# Mutations in a minibinder against Ostreococcus glutathione peroxidase

The target is glutathione peroxidase from Ostreococcus.

Target sequence: MGASHSAPTPDVDDVQSLDQLPSARTATGEDFDFKSTRNKVTLVVNVASACGLTTKNYADFASLQDRFGDDLVILAFPCNQFLFQESGSSKSICAFAQKRGFKGTVFEKCKVNGKAASHVFRWLKRAQRVRRVQWNFGKFLVDRKGRVRGYFSPHTRPMEFEDAIKALLDEPVDADAS

Starting binder: MSEEEDDKYDILVQYAAEYLKETGNVEEAIARLEKSVKEGKIKADEKDVKEVFYHFRKEAKEQ

Predicted structure:
Amino acid sequence: MGASHSAPTPDVDDVQSLDQLPSARTATGEDFDFKSTRNKVTLVVNVASACGLTTKNYADFASLQDRFGDDLVILAFPCNQFLFQESGSSKSICAFAQKRGFKGTVFEKCKVNGKAASHVFRWLKRAQRVRRVQWNFGKFLVDRKGRVRGYFSPHTRPMEFEDAIKALLDEPVDADAS
Amino acid sequence: MSEEEDDKYDILVQYAAEYLKETGNVEEAIARLEKSVKEGKIKADEKDVKEVFYHFRKEAKEQ
């Protein structure tokens, strides 16, 4: 049970797109509003500071943010479920990411699998039909309409799907909203 | 059913972590984990075991 001290996780049964998700708490204790992901490509990743994959993933996150700027949102969810490799405080986890050039949002530590999984990951897994996140650095890629378009395994480096991000950014967005 | 499968996977990863803590060596932890699954001490399907070993070994190489 490594439960957070918060109430039961929000219901996401009726959520159709990322921007409709109930808020999630950031590592600084603020509520993140998923409406801010509208019209952007979003990369959602479970992260750990003490994993062998960490350095390469954060380097690639920085490279992708340099290339795509404000068009790409990266949401990092610290998770301790894989070999207990993210045991630090929210403050230290944020500092670790920032020192490696991370410009996205670091969230409060959460679970990604099991009954107590974050509502964000429960929704992502269902939307992409992913049974479970296998390890640190599973990657969900979400298009500008908030639809989950891909899941990349922990050992796929983010730069390997740079062209997929570009393709999603190049897709037309519905102009009905004027 | 999917919650039950996630529980089994979590248990498998927990044993991996305990064996790593006890042995201090990734390959020894893998060997012990393999033995425990083969002997029925840990209930896991073959696909999940291979996946955990893959990540374990890959992580050791990255260090």
């Amino acid at each position: 049970m490594g439960a957070s001290h918060s109430a039961p996780t929000p219901d996401v049964d009726d959520v159709q797109s990322l921007d409709q998700l109930p808020s999630a708490r950031t590592a600084t204790g603020e509520d993140f509003d998923f409406k801010s992901t509208r019209n952007k490509v979003t990369l959602v990743v479970n992260v750990a500071s003490a994993c062998g994959l960490t350095t390469k993933n954060y380097a690639d996150f920085a490279s992708l943010q340099d290339r795509f700027g404000d068009d790409l949102v990266i949401l990092a969810f610290p998770c301790n479920q894989f070999l207990f490799q993210e045991s630090g405080s929210s403050k230290s986890i944020c500092a670790f990411a920032q020192k490696r050039g991370f410009k996205g949002t670091v969230f409060e530590k959460c679970k990604v699998n099991g009954k107590a999984a974050s509502h964000v990951f429960r929704w992502l897994k269902r939307a992409q039909r992913v049974r479970r996140v296998q390890w640190n650095f599973g990657k969900f890629l979400v298009d500008r309409k908030g639809r989950v378009r891909g899941y990349f395994s922990p050992h796929t480096r983010p730069m390997e799907f740079e062209d997929a991000i570009k393709a999603l950014l190049d897709e037309p967005v519905d102009a009905d909203a004027s | 059913m999917s919650e039950e499968e996630d529980d089994k996977y979590d248990i498998l990863v927990q044993y991996a972590a305990e064996y790593l803590k006890e042995t201090g060596n990734v390959e020894e932890a893998i060997a012990r984990l393999e033995k425990s699954v083969k002997e029925g001490k840990i209930k896991a399907d073959e696909k999940d075991v291979k996946e955990v070993f893959y990540h374990f070994r890959k992580e050791a190489k990255e260090q």

None of these binders has been made or tested, so all structures and binding effects are predictions.

## Trial 1: E51G and E59Q

Predicted engagement of the target by the E51G/E59Q variant wanes. In helix 3 of the starting binder, E51 hydrogen-bonds to target Q134, while E59 lies against target C51 and hydrogen-bonds to Q85 and W135. The variant cannot be placed reliably, so its contacts and the role of each mutation are uncertain. The starting design remains the template, the best design so far.

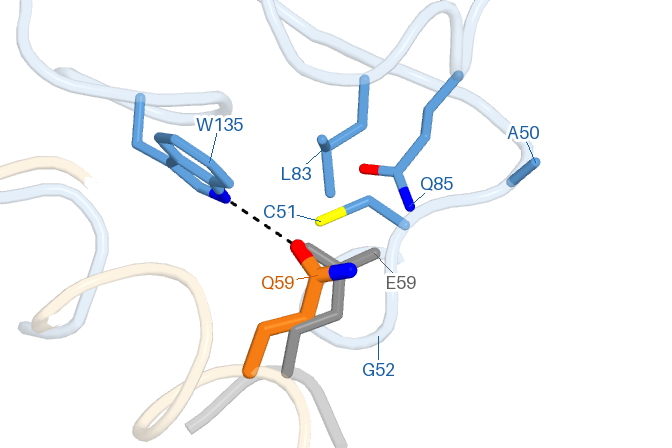
E59Q near target C51, Q85 and W135, with the old side chain gray, the new one orange and target residues blue. These views use one predicted model apiece and draw its polar contacts as dashes; some don't hold up in repeat predictions, and the text doesn't count them.

## Trial 2: V13H and E59D

Swapped into the template, V13H and E59D greatly boost predicted binding. In helix 1, H13 keeps valine's contacts with target F82 and W135 and adds a hydrogen bond to the L83 backbone. D59, shorter than glutamate, still bonds to target Q85, now rests against W135 and gains a bond to the G52 backbone. Both plausibly suit loops with exposed backbone groups, but their contributions cannot be separated. Both enter the template.

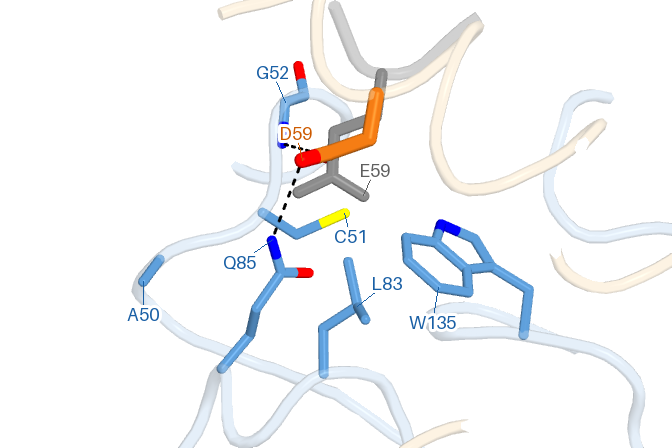
E59D with target G52, Q85 and W135.

## Trial 3: Q63R

Variant Q63R is predicted to be strongly affinity-lowering. At the binder's C-terminus, Q63 hydrogen-bonds to the backbone of target A50 and sits against G52. Arginine keeps the bond but loses the G52 contact. Binder H13 also loses its bond to target L83, and binder E3 a salt bridge with R122. The longer, charged side chain may unsettle the wider fit. Q63 stays.

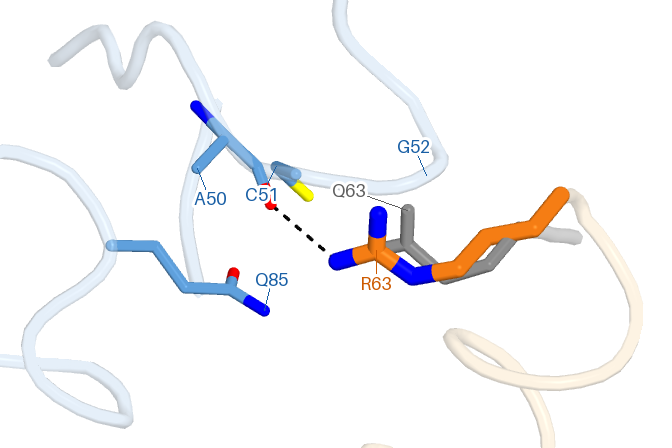
Q63R beside target A50 and G52.

## Trial 4: Q63M

Carrying Q63M, the binder forms a modelled interaction much weaker than the template's. Methionine lies against target C51 and G52 but has no amide to bond with the A50 backbone. Elsewhere, binder D10 loses contact with target Q81 and K111. Since arginine keeps the A50 bond and also fares badly, glutamine's size and polarity probably matter together. The template is unchanged.

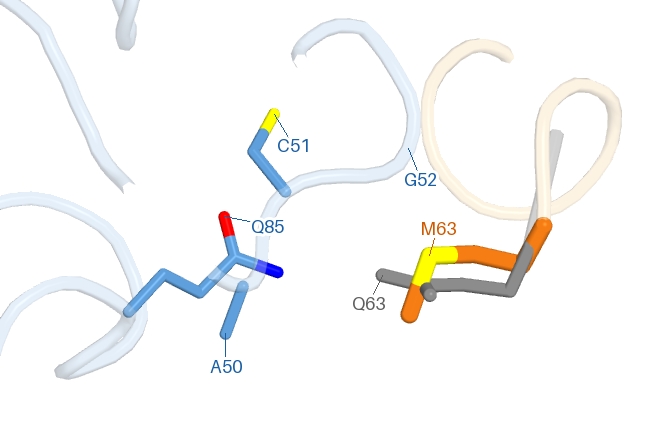
Q63M beside target A50, C51 and G52.

## Trial 5: E51V

Predicted binding verdict for E51V: improved. In the template, E51 forms a salt bridge with target R132 and leans on Q134. Valine gives up the bridge and keeps the Q134 contact, while binder Y9 gains contact with target F82. Binder D6 and D48 also pair with R132, so a third acid may be dispensable and a compact nonpolar group a better fit. V51 joins the template.

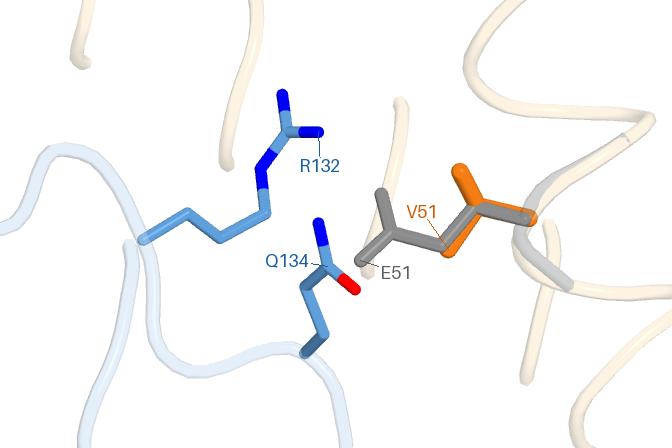
E51V with target R132 and Q134.

## Trial 6: D6Q

Computed engagement of the target by the D6Q variant wanes sharply. D6, in helix 1, touches target N113 and forms a salt bridge with R132. Neutral glutamine holds no lasting contact with the target. Unlike E51, this acid appears important, probably because it puts a negative charge in just the right place. D6 is retained.

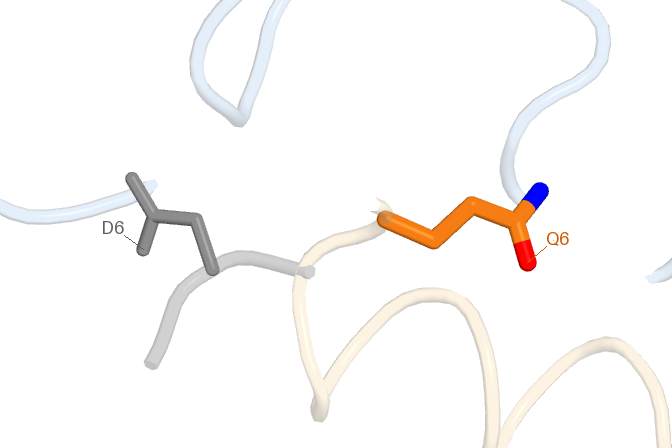
D6Q, with the old binder laid onto the new pose and no target residue near enough to draw.

## Trial 7: S2N

Swapped into the template, S2N leaves predicted binding about the same. Serine and asparagine both only graze target R131 from the start of helix 1, so exchanging these small polar residues changes little. The template keeps S2.

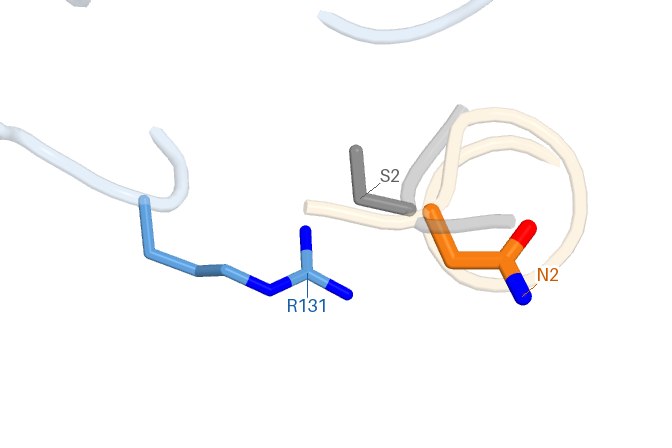
S2N near target R131.

## Trial 8: D6E and D59Q

Variant D6E/D59Q is predicted to lower affinity substantially. E6 keeps the charge but trades target N113 and the R132 salt bridge for contact with G114. Q59 lies against target C51 and G52 and bonds to W135, losing aspartate's bonds to G52 and Q85. Binder Q63 also loses its bond to target A50. Both side chains are longer and may overshoot their partners, though neither can be blamed alone. Neither is kept.

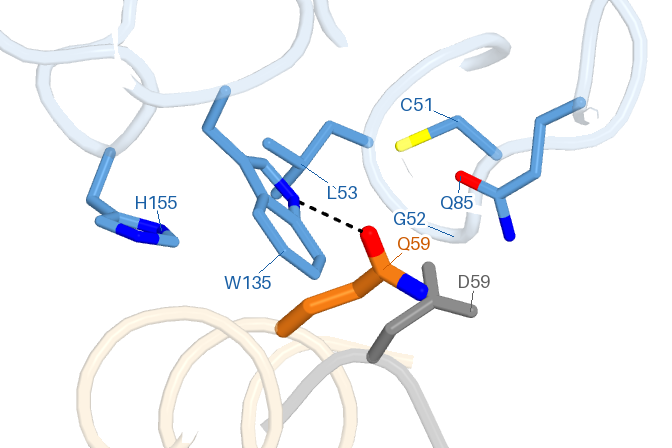
D59Q among target C51, G52, Q85 and W135.

## Trial 9: D48Q and D59N

Carrying D48Q and D59N, the binder is expected to interact far more weakly than the template. In helix 3, D48 forms a salt bridge with target R132, whereas Q48 finds no stable partner. N59 touches target L53 and W135 but lacks the bonds to G52 and Q85. Binder Y9 also loses its hold on target F82 and Q134. Removing either charge could account for the drop. Both aspartates stay.

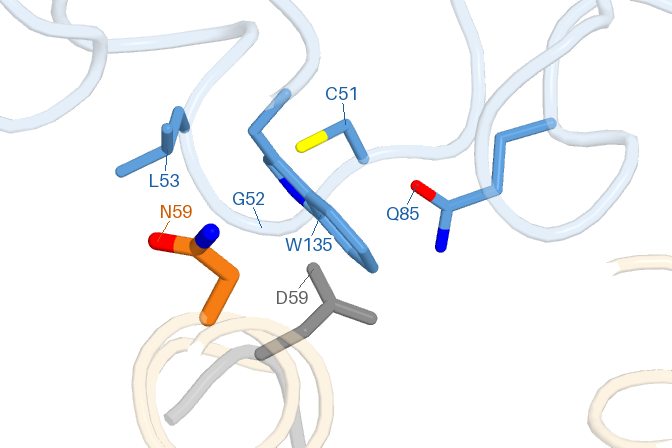
D59N near target G52, L53, Q85 and W135.

## Trial 10: D10E

Predicted binding verdict for D10E: worsened. D10, in helix 1, rests against target Q81 and hydrogen-bonds to it. Glutamate does the same and adds a salt bridge with target K111, so the contacts do not explain the decline. An extra salt bridge is no guarantee of a better design. The template keeps D10.

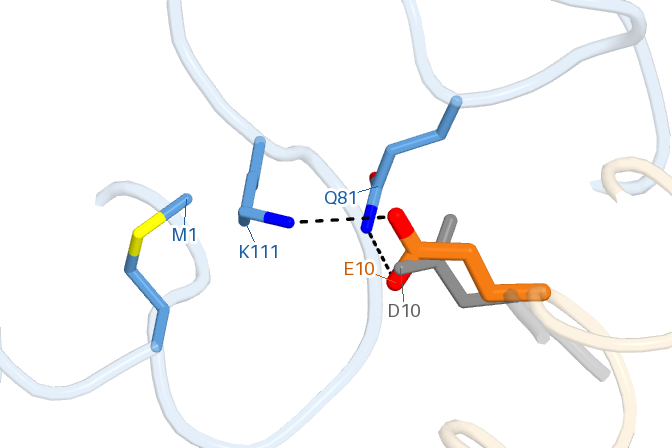
D10E with target Q81 and K111.

## Trial 11: E3R and K58F

Modelled engagement of the target by the E3R/K58F variant falls steeply. Near the start of helix 1, R3 lies against target K115 as glutamate does, but brings a positive charge to a basic patch. In helix 3, F58 keeps lysine's contact with target H155 and adds L53, which binder E62 no longer touches. Charge repulsion and crowding are both possible causes. Neither mutation is carried forward.

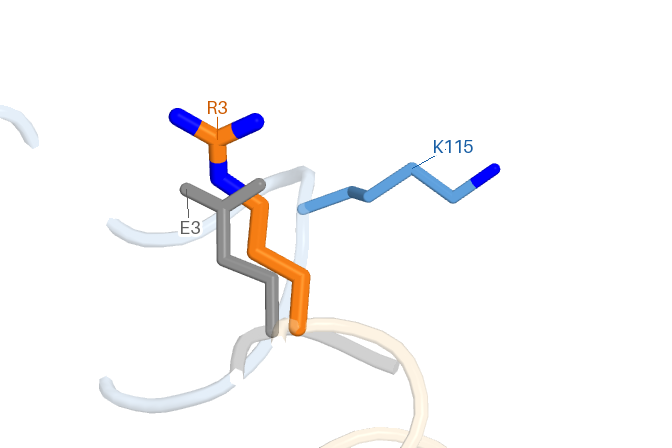
E3R beside target K115.

## Trial 12: M1V and E3D

Swapped into the template, M1V and E3D boost predicted binding. Neither methionine nor valine at the binder's N-terminus makes a persistent target contact. D3 keeps glutamate's contact with target K115 and adds G114 and a salt bridge with R122. The short acid looks well matched to this basic patch, although its effect is not isolated from M1V. Both enter the template.

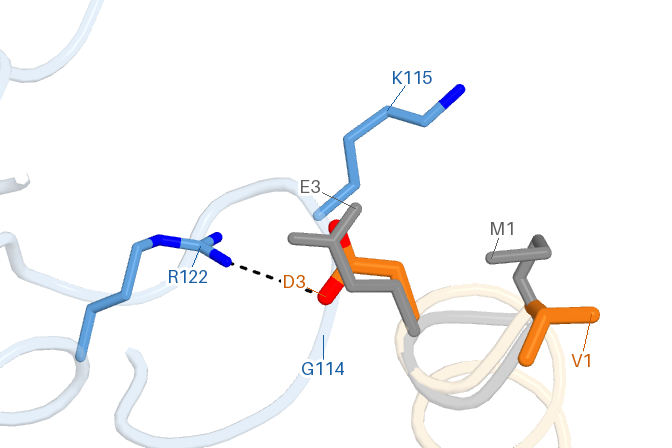
E3D and M1V, with target G114, K115 and R122.

## Trial 13: D10E and H13N

Variant D10E/H13N is predicted to be markedly affinity-lowering. E10 again bonds to target Q81 and reaches K111. N13 touches target F82 but loses histidine's contact with W135, perhaps for lack of a broad ring. Binder D6 shifts from target R132 to G114 and K125, and binder Y9 leaves F82. D10E is unfavorable alone in an earlier template, so the share due to H13N is uncertain. Both are dropped.

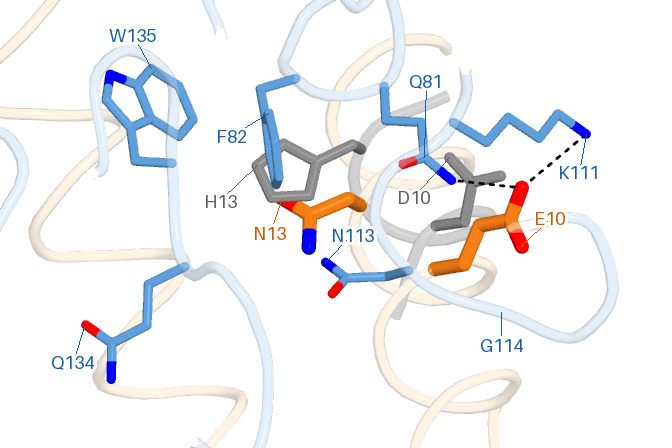
H13N and D10E with target Q81, F82, K111 and W135.

## Trial 14: K58F and D59N

Carrying K58F and D59N, the binder forms a predicted interaction far weaker than the template's. F58 again adds target L53 to the H155 contact, and this time N59 keeps all of aspartate's contacts with target G52, Q85 and W135. Binder Y9 loses target F82, and binder K47 approaches the like-charged R131. The mutated residues' own contacts do not explain so large a loss. The template stands.

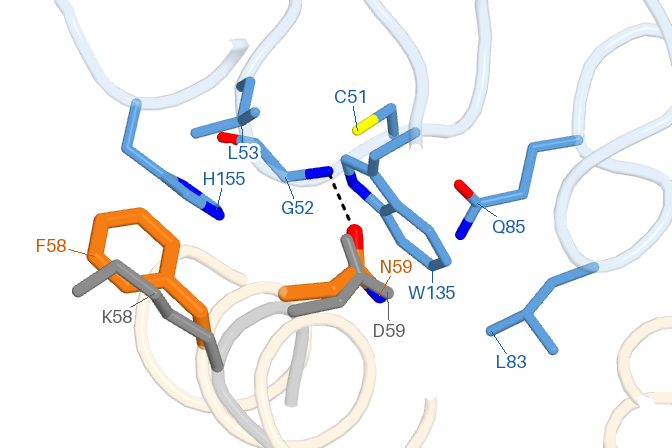
D59N and K58F with target G52, L53, Q85, W135 and H155.

## Trial 15: D10L and H55F

Predicted binding verdict for D10L with H55F: worsened. L10 touches target Q81 and N113 but cannot make aspartate's hydrogen bond to Q81. In helix 3, F55 keeps histidine's contact with target W135 and gains P154 and H155, but loses Q134 and the hydrogen bond to it. Nonpolar contact apparently does not make up for these bonds, though the two effects are not separated. Neither mutation is kept.

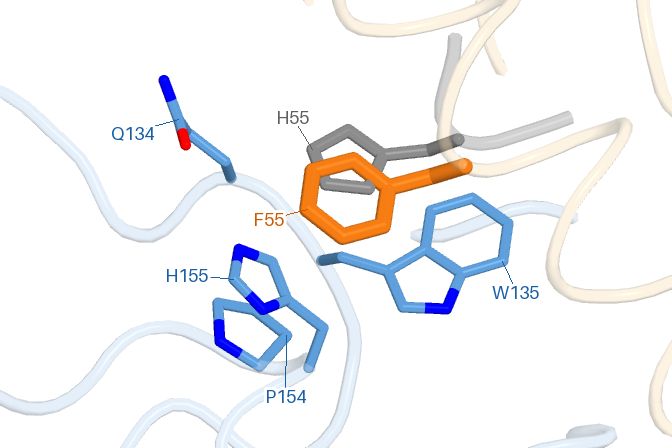
H55F among target Q134, W135, P154 and H155.

## The final design

The best design comes from trial 12 and carries M1V, E3D, V13H, E51V and E59D. It is predicted to bind far better than the starting binder, with a confidently modelled interface.

Final binder: VSDEEDDKYDILHQYAAEYLKETGNVEEAIARLEKSVKEGKIKADEKDVKVVFYHFRKDAKEQ

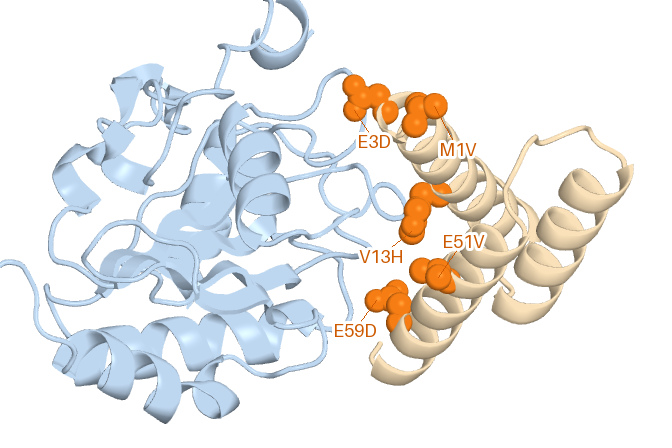
The final complex, with the target pale blue, the binder pale orange and side chains that differ from the start as orange spheres.

## What the target wants

The predictions favor two binder helices laid across a site made mostly of loops, with short acids facing its basic residues. Binder D3 pairs with target R122, and D6 and D48 pair with R132. D10 bonds to target Q81, while D59 bonds to G52 and Q85. The single mutations D6Q and D10E give the most direct support for aspartate at positions 6 and 10. The evidence at 3, 48 and 59 comes from paired mutations.

Around target F82, Q134 and W135, the favored design uses rings that can also hydrogen-bond: binder Y9, H13 and H55. Binder A17 and F56 meet target L83, a contact these trials do not probe. Position 51 does better with valine than glutamate against target Q134, and position 63 favors glutamine at the A50 backbone.

The predictions argue against lengthening or neutralizing the interface aspartates, and against arginine or methionine at 63. Arginine at 3, asparagine at 13 and phenylalanine at 55 or 58 appear only in unfavorable pairs, so they warrant caution. New salt bridges and added nonpolar contacts do not by themselves predict a gain.